# Designing an antibody Fv against an Xcc1710-like domain

The target is an Xcc1710-like domain-containing protein from Alphaproteobacteria.

Target sequence: MDITPHIRESQVVVDGYGDGGFRINGERREGGLIVLETEALSIPAVSMDDLTPAVLQPLVDRADVLDVVIFGTGARMAFLSPEVMELLDRHRIGFDPMDTGAACRSFNVLVTEDRRAAAVLLPV

Starting Fv, numbered sequentially along each chain: VH: QVQLVQSGAEVKKPGASVKVSCKASGYTFTLDDIHWVRQAPGQRLEWMGWIDLENDETKYSQKFQGRVTITRDTSASTAYMELSSLRSEDTAVYYCAGNSDTEYSLNAFYYWGQGTLVTVSS VL: DIQMTQSPSTLSASVGDRVTITCRASQSLNLLLAWYQQKPGKAPKLLIYDASSLASGVPSRFSGSGSGTEFTLTISSLQPDDFATYYCQQAIFLNTTFGQGTKVEIK

The predicted pose of the binder on its target:
């Protein structure tokens, strides 16, 4: 049985953001994240320009269990690049970009409603 | 340190409107949003609505939808809550509240205004 | 909306007593539960966030525990400054909701 201090059998919730990072289930994480139902993955992205198909591979790896991905694009909403949109469409993953604060709130709502959702969160 | 300072007490008649101000000041102005919460005498706290200080997006409690309007004046670091069509059950202390960064949960409130008593009587 | 229910509604205790207040939510909050202290004529003061994390400047005699739908605020040794009303709050959604309050009175 594998027990990790910040990864549990329970759902991930985002409980804070700002100052270059996030709080996930009470634990501080720096930098960008992909958050899923039961795990939070660090990614090497701090801005929209860093969001490449390679960075988003964890979503592709989980495409069969994801219906929608929320994108927290920073301080203000930004559009996804055509390259990223095409990647998500090819794998039948819905997406919804918004500012990072809105993304944190939306992710929490979706997971408490048992929706198959992930979020890509860029820090502010 | 952030301070939230609210406008003074108001006495209103049923059917009128009230507009309460909330001025942010202090050592940092890092609040991302402002919430409005009220408390009728002897009752629990009740969330009314919120404004995002980055983009002026607002959301309101369904109970107050159509009667509440939250705005802000960027140049004065001031948020406003206006409640219309007042009734006697709107008698309450009205608070503005916020959380300035990542030290606290998204919707938990470390900063509170001192409260504004609004009395609605005929 | 998420219903928040506290118990007891009123509690009488002596200085030095261990005080326990409970809060039940109508659905899971994970850890996103806060506790506030409020004295007459004053704004609420945040005590606990994320169920068990102590807010800055709050004495260590205050502690929180629980997850999911059941949460507890404990004052390990009640002090004269602790006579107040205490509220729990679900902090998981923007349209946050509060418990009805627990008044702690000195005996």
């Amino acid at each position: 049985m594998d027990i990790t201090p910040h990864i549990r059998e329970s759902q991930v919730v985002v409980d804070g953001y700002g100052d270059g990072g996030f709080r996930i289930n009470g634990e501080r994480r720096e930098g960008g994240l992909i958050v899923l139902e039961t795990e939070a993955l660090s990614i090497p992205a701090v801005s929209m320009d860093d969001l490449t198909p390679a960075v988003l591979q964890p979503l592709v790896d989980r495409a069969d269990v994801l219906d929608v991905v929320i994108f927290g694009t920073g301080a203000r909403m930004a559009f996804l690049s055509p390259e990223v949109m095409e990647l998500l469409d090819r794998h039948r993953i819905g997406f919804d970009p918004m500012d990072t604060g809105a993304a944190c709130r939306s992710f929490n709502v979706l997971v408490t409603e048992d929706r198959r959702a992930a979020a890509v969160l860029l820090p502010v | 340190q952030v301070q939230l300072v609210q406008s003074g007490a108001e006495v209103k008649k049923p059917g009128a409107s009230v507009k309460v101000s909330c001025k942010a000041s202090g050592y940092t102005f890092t609040l991302d949003d402002i919430h409005w919460v009220r408390q009728a005498p002897g009752q629990r706290l009740e969330w009314m609505g919120w404004i995002d200080l980055e983009n002026d997006e607002t959301k309101y409690s369904q109970k107050f939808q159509g009667r509440v309007t939250i705005t802000r004046d960027t140049s004065a670091s001031t948020a406003y809550m206006e409640l219309s069509s007042l009734r006697s059950e709107d008698t309450a202390v009205y608070y503005c509240a916020g959380n300035s960064d990542t030290e606290y949960s998204l919707n938990a409130f470390y900063y509170w205004g001192q409260g504004t008593l609004v009395t609605v009587s005929s | 909306d998420i219903q928040m229910t506290q118990s007891p509604s009123t509690l009488s205790a002596s200085v030095g007593d261990r005080v326990t207040i409970t809060c039940r939510a109508s659905q899971s909050l994970n850890l996103l539960l806060a506790w506030y202290q409020q004295k007459p004529g004053k704004a609420p003061k945040l005590l606990i966030y994320d169920a068990s994390s102590l807010a800055s400047g709050v004495p260590s005699r205050f502690s929180g525990s629980g997850s999911g739908t059941e949460f507890t605020l404990t004052i390990s040794s009640l002090q004269p400054d602790d006579f107040a009303t205490y509220y729990c709050q679900q902090a998981i959604f923007l349209n946050t909701t509060f418990g009805q309050g627990t008044k702690v009175e000195i005996k």

All structures and effects described here come from a computational model and have not been checked by experiment.

## CDR-L2 and CDR-L1

What does VL Asp50 to Gln do? The predicted effect is negative. The substitution removes a charge from CDR-L2, but neither the starting design nor this candidate docks reliably, so no contact explains the result.

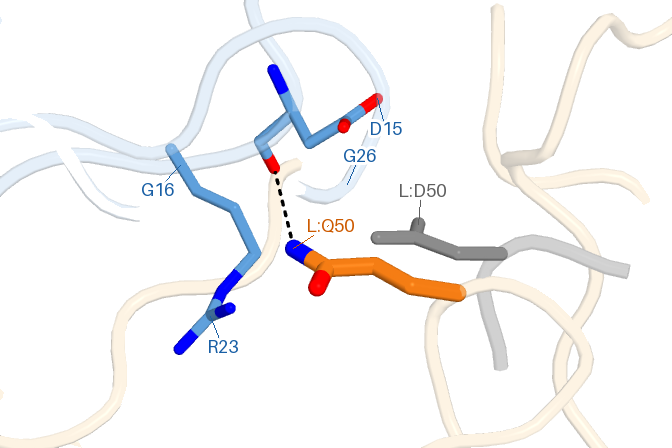
VL Asp50 to Gln near target Asp15, Gly16, Arg23 and Gly26, with the old side chain gray, the new one orange and the target's residues blue. The close-ups each come from a single predicted structure, whose polar contacts are dashed; the text follows the consensus of the predictions, so the two can differ.

Does VL Leu32 to Glu help? This candidate is predicted to bind more weakly. An acid replaces a hydrophobic side chain in CDR-L1, and the binding position remains uncertain.

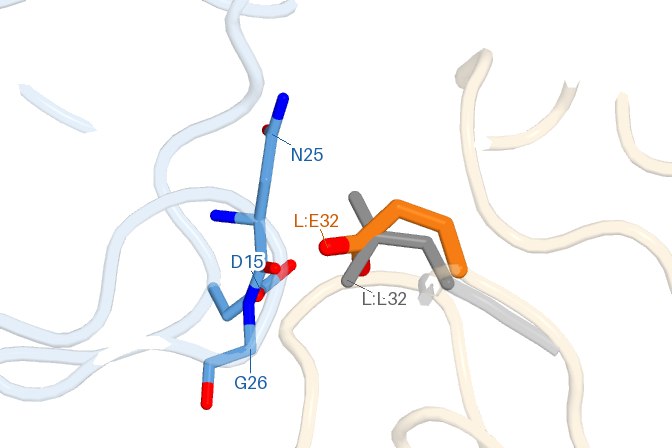
VL Leu32 to Glu near target Asp15, Asn25 and Gly26, with the old binder overlaid on the new pose.

## CDR-H2 and CDR-H3

What follows from VH Asp52 to Val? The predicted effect is negative. CDR-H2 trades a carboxylate for a branched hydrocarbon, with no dependable contacts to compare.

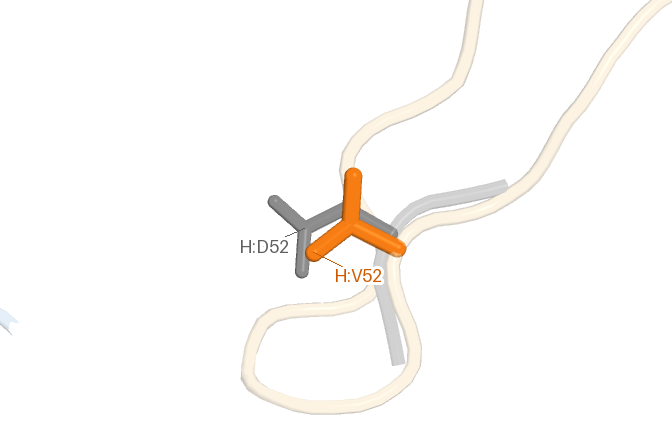
VH Asp52 to Val, with the old binder overlaid on the new pose and no target residue close enough to draw.

How does VH Leu106 to Phe fare together with VL Leu31 to His? The pair is predicted to bind more weakly. Rings enter both CDR-H3 and CDR-L1 without settling the complex, and their effects cannot be separated.

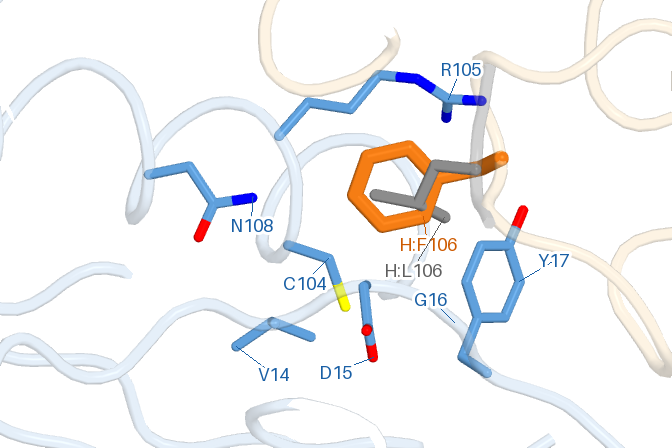
VH Leu106 to Phe near target Asp15, Tyr17, Cys104 and Arg105.

What about VH Leu106 to Arg alone? Predicted binding weakens. With this long, positive side chain, the model still cannot place the Fv with confidence.

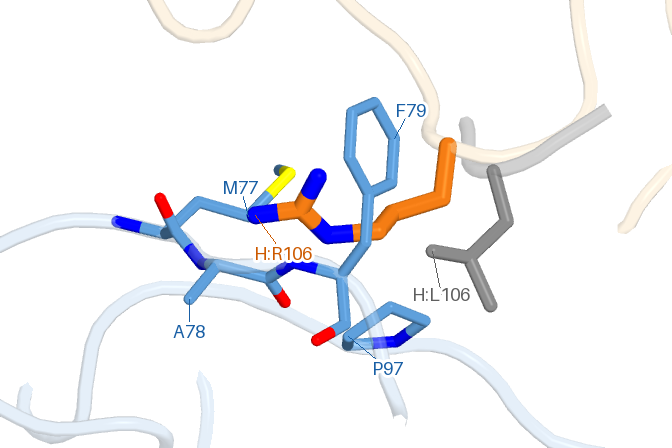
VH Leu106 to Arg near target Met77, Ala78, Phe79 and Pro97, with the old binder overlaid on the new pose.

Does VH Leu106 to Trp suit the position? The predicted effect is negative. Docking stays uncertain, though the result suggests that extra hydrophobic bulk is not enough here. The starting design remains the parent.

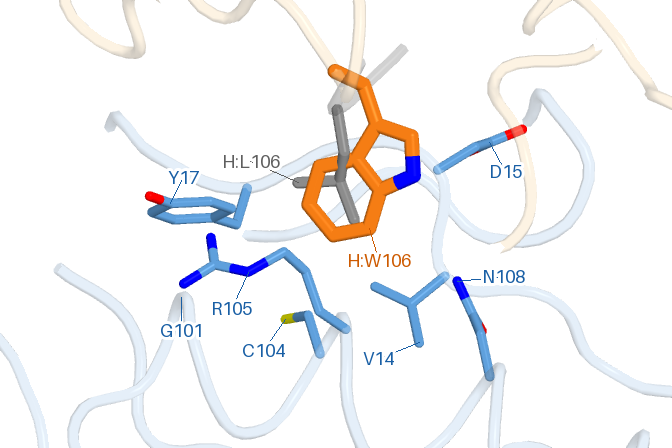
VH Leu106 to Trp near target Asp15, Tyr17, Cys104 and Arg105.

What comes of VH Glu54 to Lys? This candidate is predicted to bind more tightly and becomes the parent. The Fv now takes up a well-defined position, in which Lys54 of CDR-H2 rests against the target's Asp99 and hydrogen-bonds through its own backbone to the target's Arg76. A backbone bond needs no particular side chain, so the likelier explanation is charge: lysine suits a neighboring aspartate that glutamate would repel.

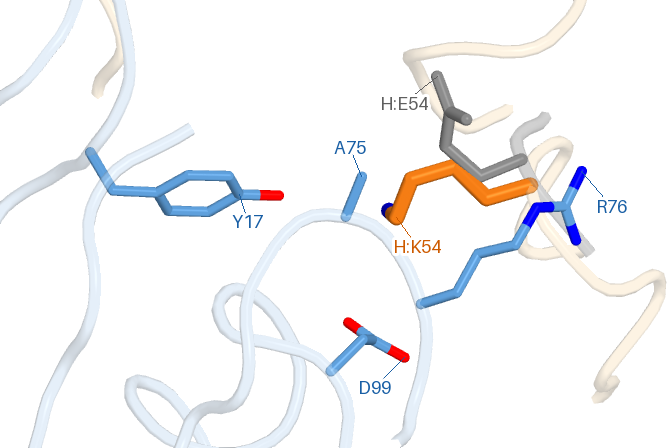
VH Glu54 to Lys near target Tyr17, Ala75, Arg76 and Asp99.

## Around the target's Asp15 and Arg105

What happens with VH Leu106 to Lys plus VL Asp50 to Ser? The predicted effect is strongly negative. In the parent, VH Leu106 nestles against the target's Asp15, Gly16, Tyr17, Cys104 and Arg105, and forms a backbone-to-backbone hydrogen bond with Asp15. VL Asp50 makes a salt bridge with the target's Arg23, despite lying against the like-charged Asp15. The candidate no longer docks reliably, and either substitution could be responsible.

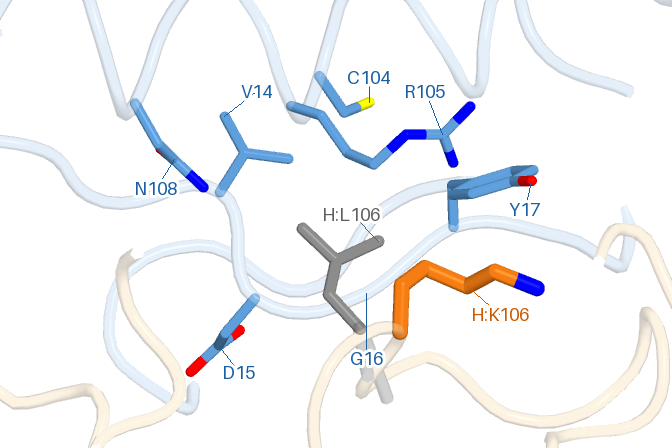
VH Leu106 to Lys near target Asp15, Gly16, Tyr17, Cys104 and Arg105.

How does VL Leu32 to Tyr compare with the parent? It is predicted to bind much more weakly. The leucine sits against the target's Val13 and Asp15, whereas tyrosine leaves the complex unresolved. Since glutamate also did worse, this spot probably favors a compact, nonpolar side chain.

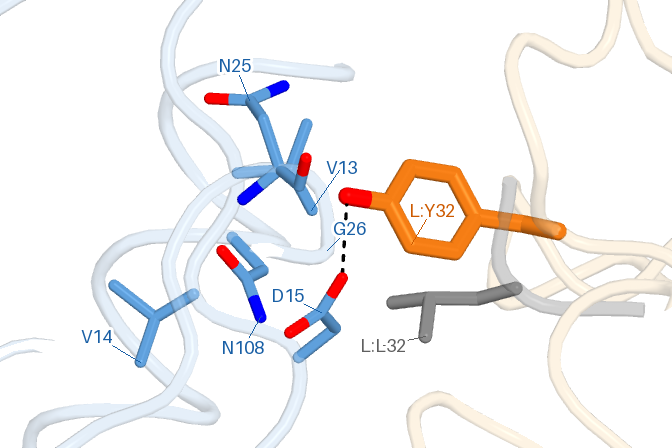
VL Leu32 to Tyr near target Val13, Asp15 and Asn25.

What results from VH Lys54 to Asp with VH Leu106 to Ser? Predicted binding falls sharply, and the defined pose disappears. Aspartate would return a negative charge to the vicinity of the target's Asp99, while serine would fill little of the space beside the target's Tyr17 and Cys104. Both are plausible causes, but neither is isolated.

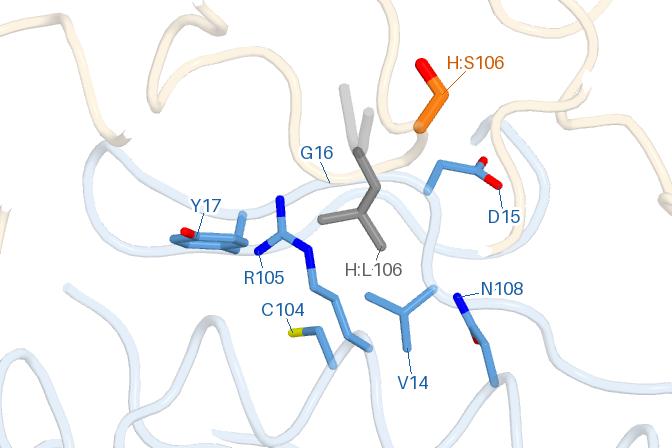
VH Leu106 to Ser near target Asp15, Tyr17, Cys104 and Arg105, with the variant overlaid on the earlier pose.

What does VH Asn107 to Phe change? The predicted effect is large and negative. This CDR-H3 asparagine hydrogen-bonds to the target's Arg105, and the candidate has no trustworthy docking position. The loss of a polar side chain, the added bulk, or both may be to blame. The parent still carries only VH Lys54.

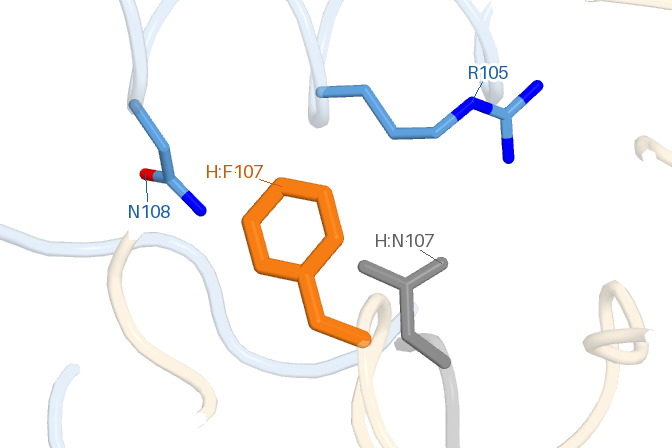
VH Asn107 to Phe near target Arg105 and Asn108.

## The surrounding VH and VL loops

What is the effect of VH Glu57 to Met? It is predicted to be positive, and this candidate becomes the parent. The CDR-H2 glutamate had no lasting contact, but methionine leans on the helical Val109 of the target, a sensible nonpolar match.

The Fv also shifts. VH Asp32 takes over from VH Asp33 as salt-bridge partner of the target's Arg105, and both lie against that arginine. VH Asp52 escapes the like-charged target Asp99, while VH Leu106 leaves target Gly16. The gain may owe something to this rearrangement too.

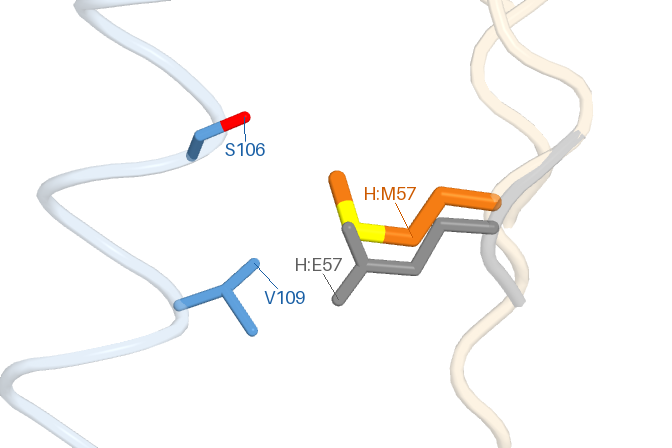
VH Glu57 to Met near target Ser106 and Val109, with the old binder overlaid on the new pose.

How does VL Asn30 to Arg fare? The candidate is predicted to bind more weakly, so the parent stays. The CDR-L1 asparagine touched the target's Asn25, whereas arginine hydrogen-bonds to the backbone of target Arg8 and Glu9. VL Asp1 and Gln27 gain bonds near the target's N-terminus, and VH Leu106 regains target Gly16. However, VL Leu32, Asp50 and Phe93 lose touch with target Asn25, Gly26 and Asn108, respectively. The new bonds may not repay that lost packing.

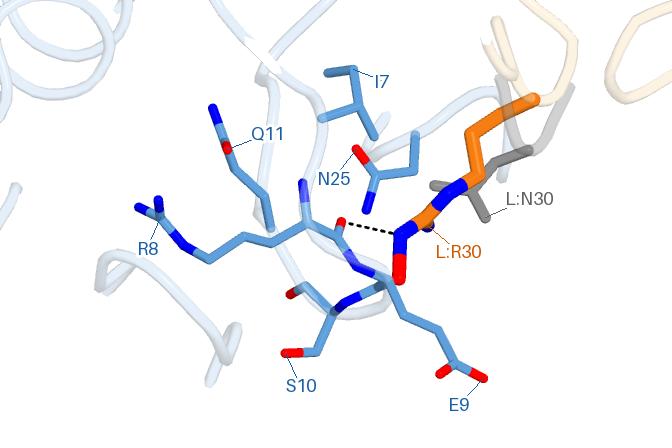
VL Asn30 to Arg near target Arg8, Glu9 and Asn25.

What about VH Asn99 to Glu? The predicted effect is strongly negative, and reliable docking is lost. Asn99 has no persistent contact with the target, so the interface offers no explanation. It may help shape CDR-H3 from the base of the loop.

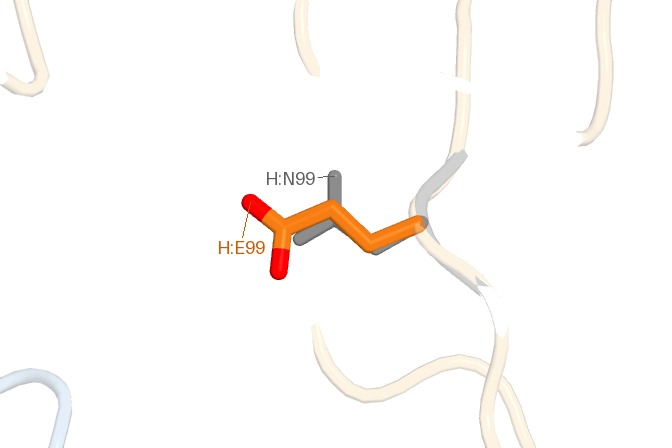
VH Asn99 to Glu, with the variant overlaid on the earlier pose and no target residue close enough to draw.

What do VH Thr102 to Gly and VL Ile92 to Arg do together? The pair is predicted to bind more tightly, and both are carried forward. In CDR-H3, threonine only grazed the target's Asp19, and glycine only grazes its Gly16, Tyr17 and Arg23. In CDR-L3, isoleucine's contact with target Ile7 gives way to a hydrogen bond from arginine to the backbone of target Gln11.

The gain comes even though VH Glu103 loses its backbone bond to target Arg23, and VL Asp50 and Phe93 part from target Gly26 and Asn108. Arginine's reach or glycine's flexibility could each contribute.

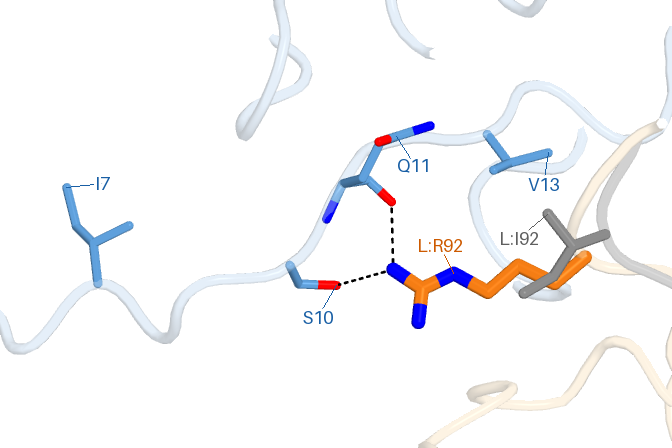
VL Ile92 to Arg near target Ile7, Ser10, Gln11 and Val13.

What happens when VL Asn30 to Arg is paired with VL Phe93 to Gln on this parent? The predicted effect is positive, and both are kept. Like the asparagine, Arg30 touches the target's Asn25, but it also lies along target Glu9, bonds to that residue's backbone and forms salt bridges with Glu9 and Glu27. Phe93 brushed target Gln11 and Thr112, and Gln93 merely brushes target Ile7. VL Arg92 adds bonds to the backbone of target Arg8 and Glu9.

Arg30 alone did worse earlier, when it formed no salt bridges. Its value seems to depend on its surroundings, although Gln93 could itself account for the gain.

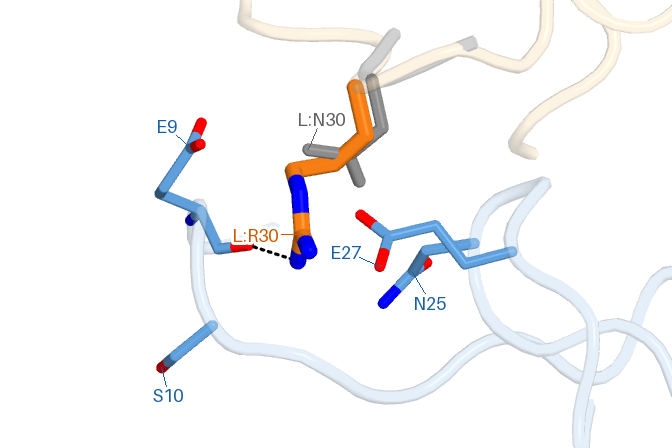
VL Asn30 to Arg near target Glu9, Ser10, Asn25 and Glu27.

## The whole interface

This last candidate is the best overall and is predicted to bind far more tightly than the starting design. It carries VH Lys54, Met57 and Gly102, with VL Arg30, Arg92 and Gln93.

Final sequence: VH: QVQLVQSGAEVKKPGASVKVSCKASGYTFTLDDIHWVRQAPGQRLEWMGWIDLKNDMTKYSQKFQGRVTITRDTSASTAYMELSSLRSEDTAVYYCAGNSDGEYSLNAFYYWGQGTLVTVSS VL: DIQMTQSPSTLSASVGDRVTITCRASQSLRLLLAWYQQKPGKAPKLLIYDASSLASGVPSRFSGSGSGTEFTLTISSLQPDDFATYYCQQARQLNTTFGQGTKVEIK

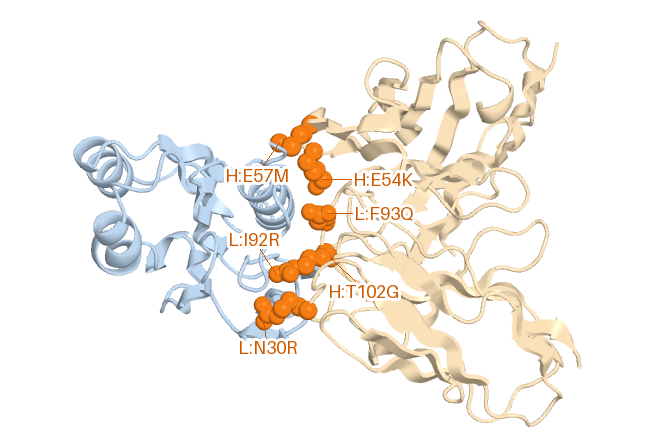
The final complex, with the target pale blue, the binder pale orange and side chains that differ from the start as orange spheres.

Against the target's helix, the predictions favor acids around Arg105, where VH Asp32 and Asp52 form salt bridges and Asp33 lies alongside. They favor nonpolar cover for target Val109, supplied by VH Trp50 and Met57, and a positive partner for target Glu113, supplied by VH Lys59.

Along the target's strands, they favor leucines at VH 106, against Asp15 and Tyr17, and at VL 32, against Val13, Asp15 and Asn25. The target's Arg23 pairs with VL Asp50 and the backbone of VH Tyr104.

Near the target's N-terminal loop, they favor long hydrogen-bond donors. VL Arg92 reaches the backbone of Arg8, Glu9 and Gln11, and VL Arg30 is favored in the setting where it bridges Glu9 and Glu27.

The predictions argue against an acid at VH 54, although the lysine's early contacts are not among those of the final interface. They also disfavor charged or aromatic replacements for the leucines at VH 106 and VL 32, phenylalanine at VH 107, glutamate at VH 99, and the tested replacements for VH Asp52 and VL Asp50.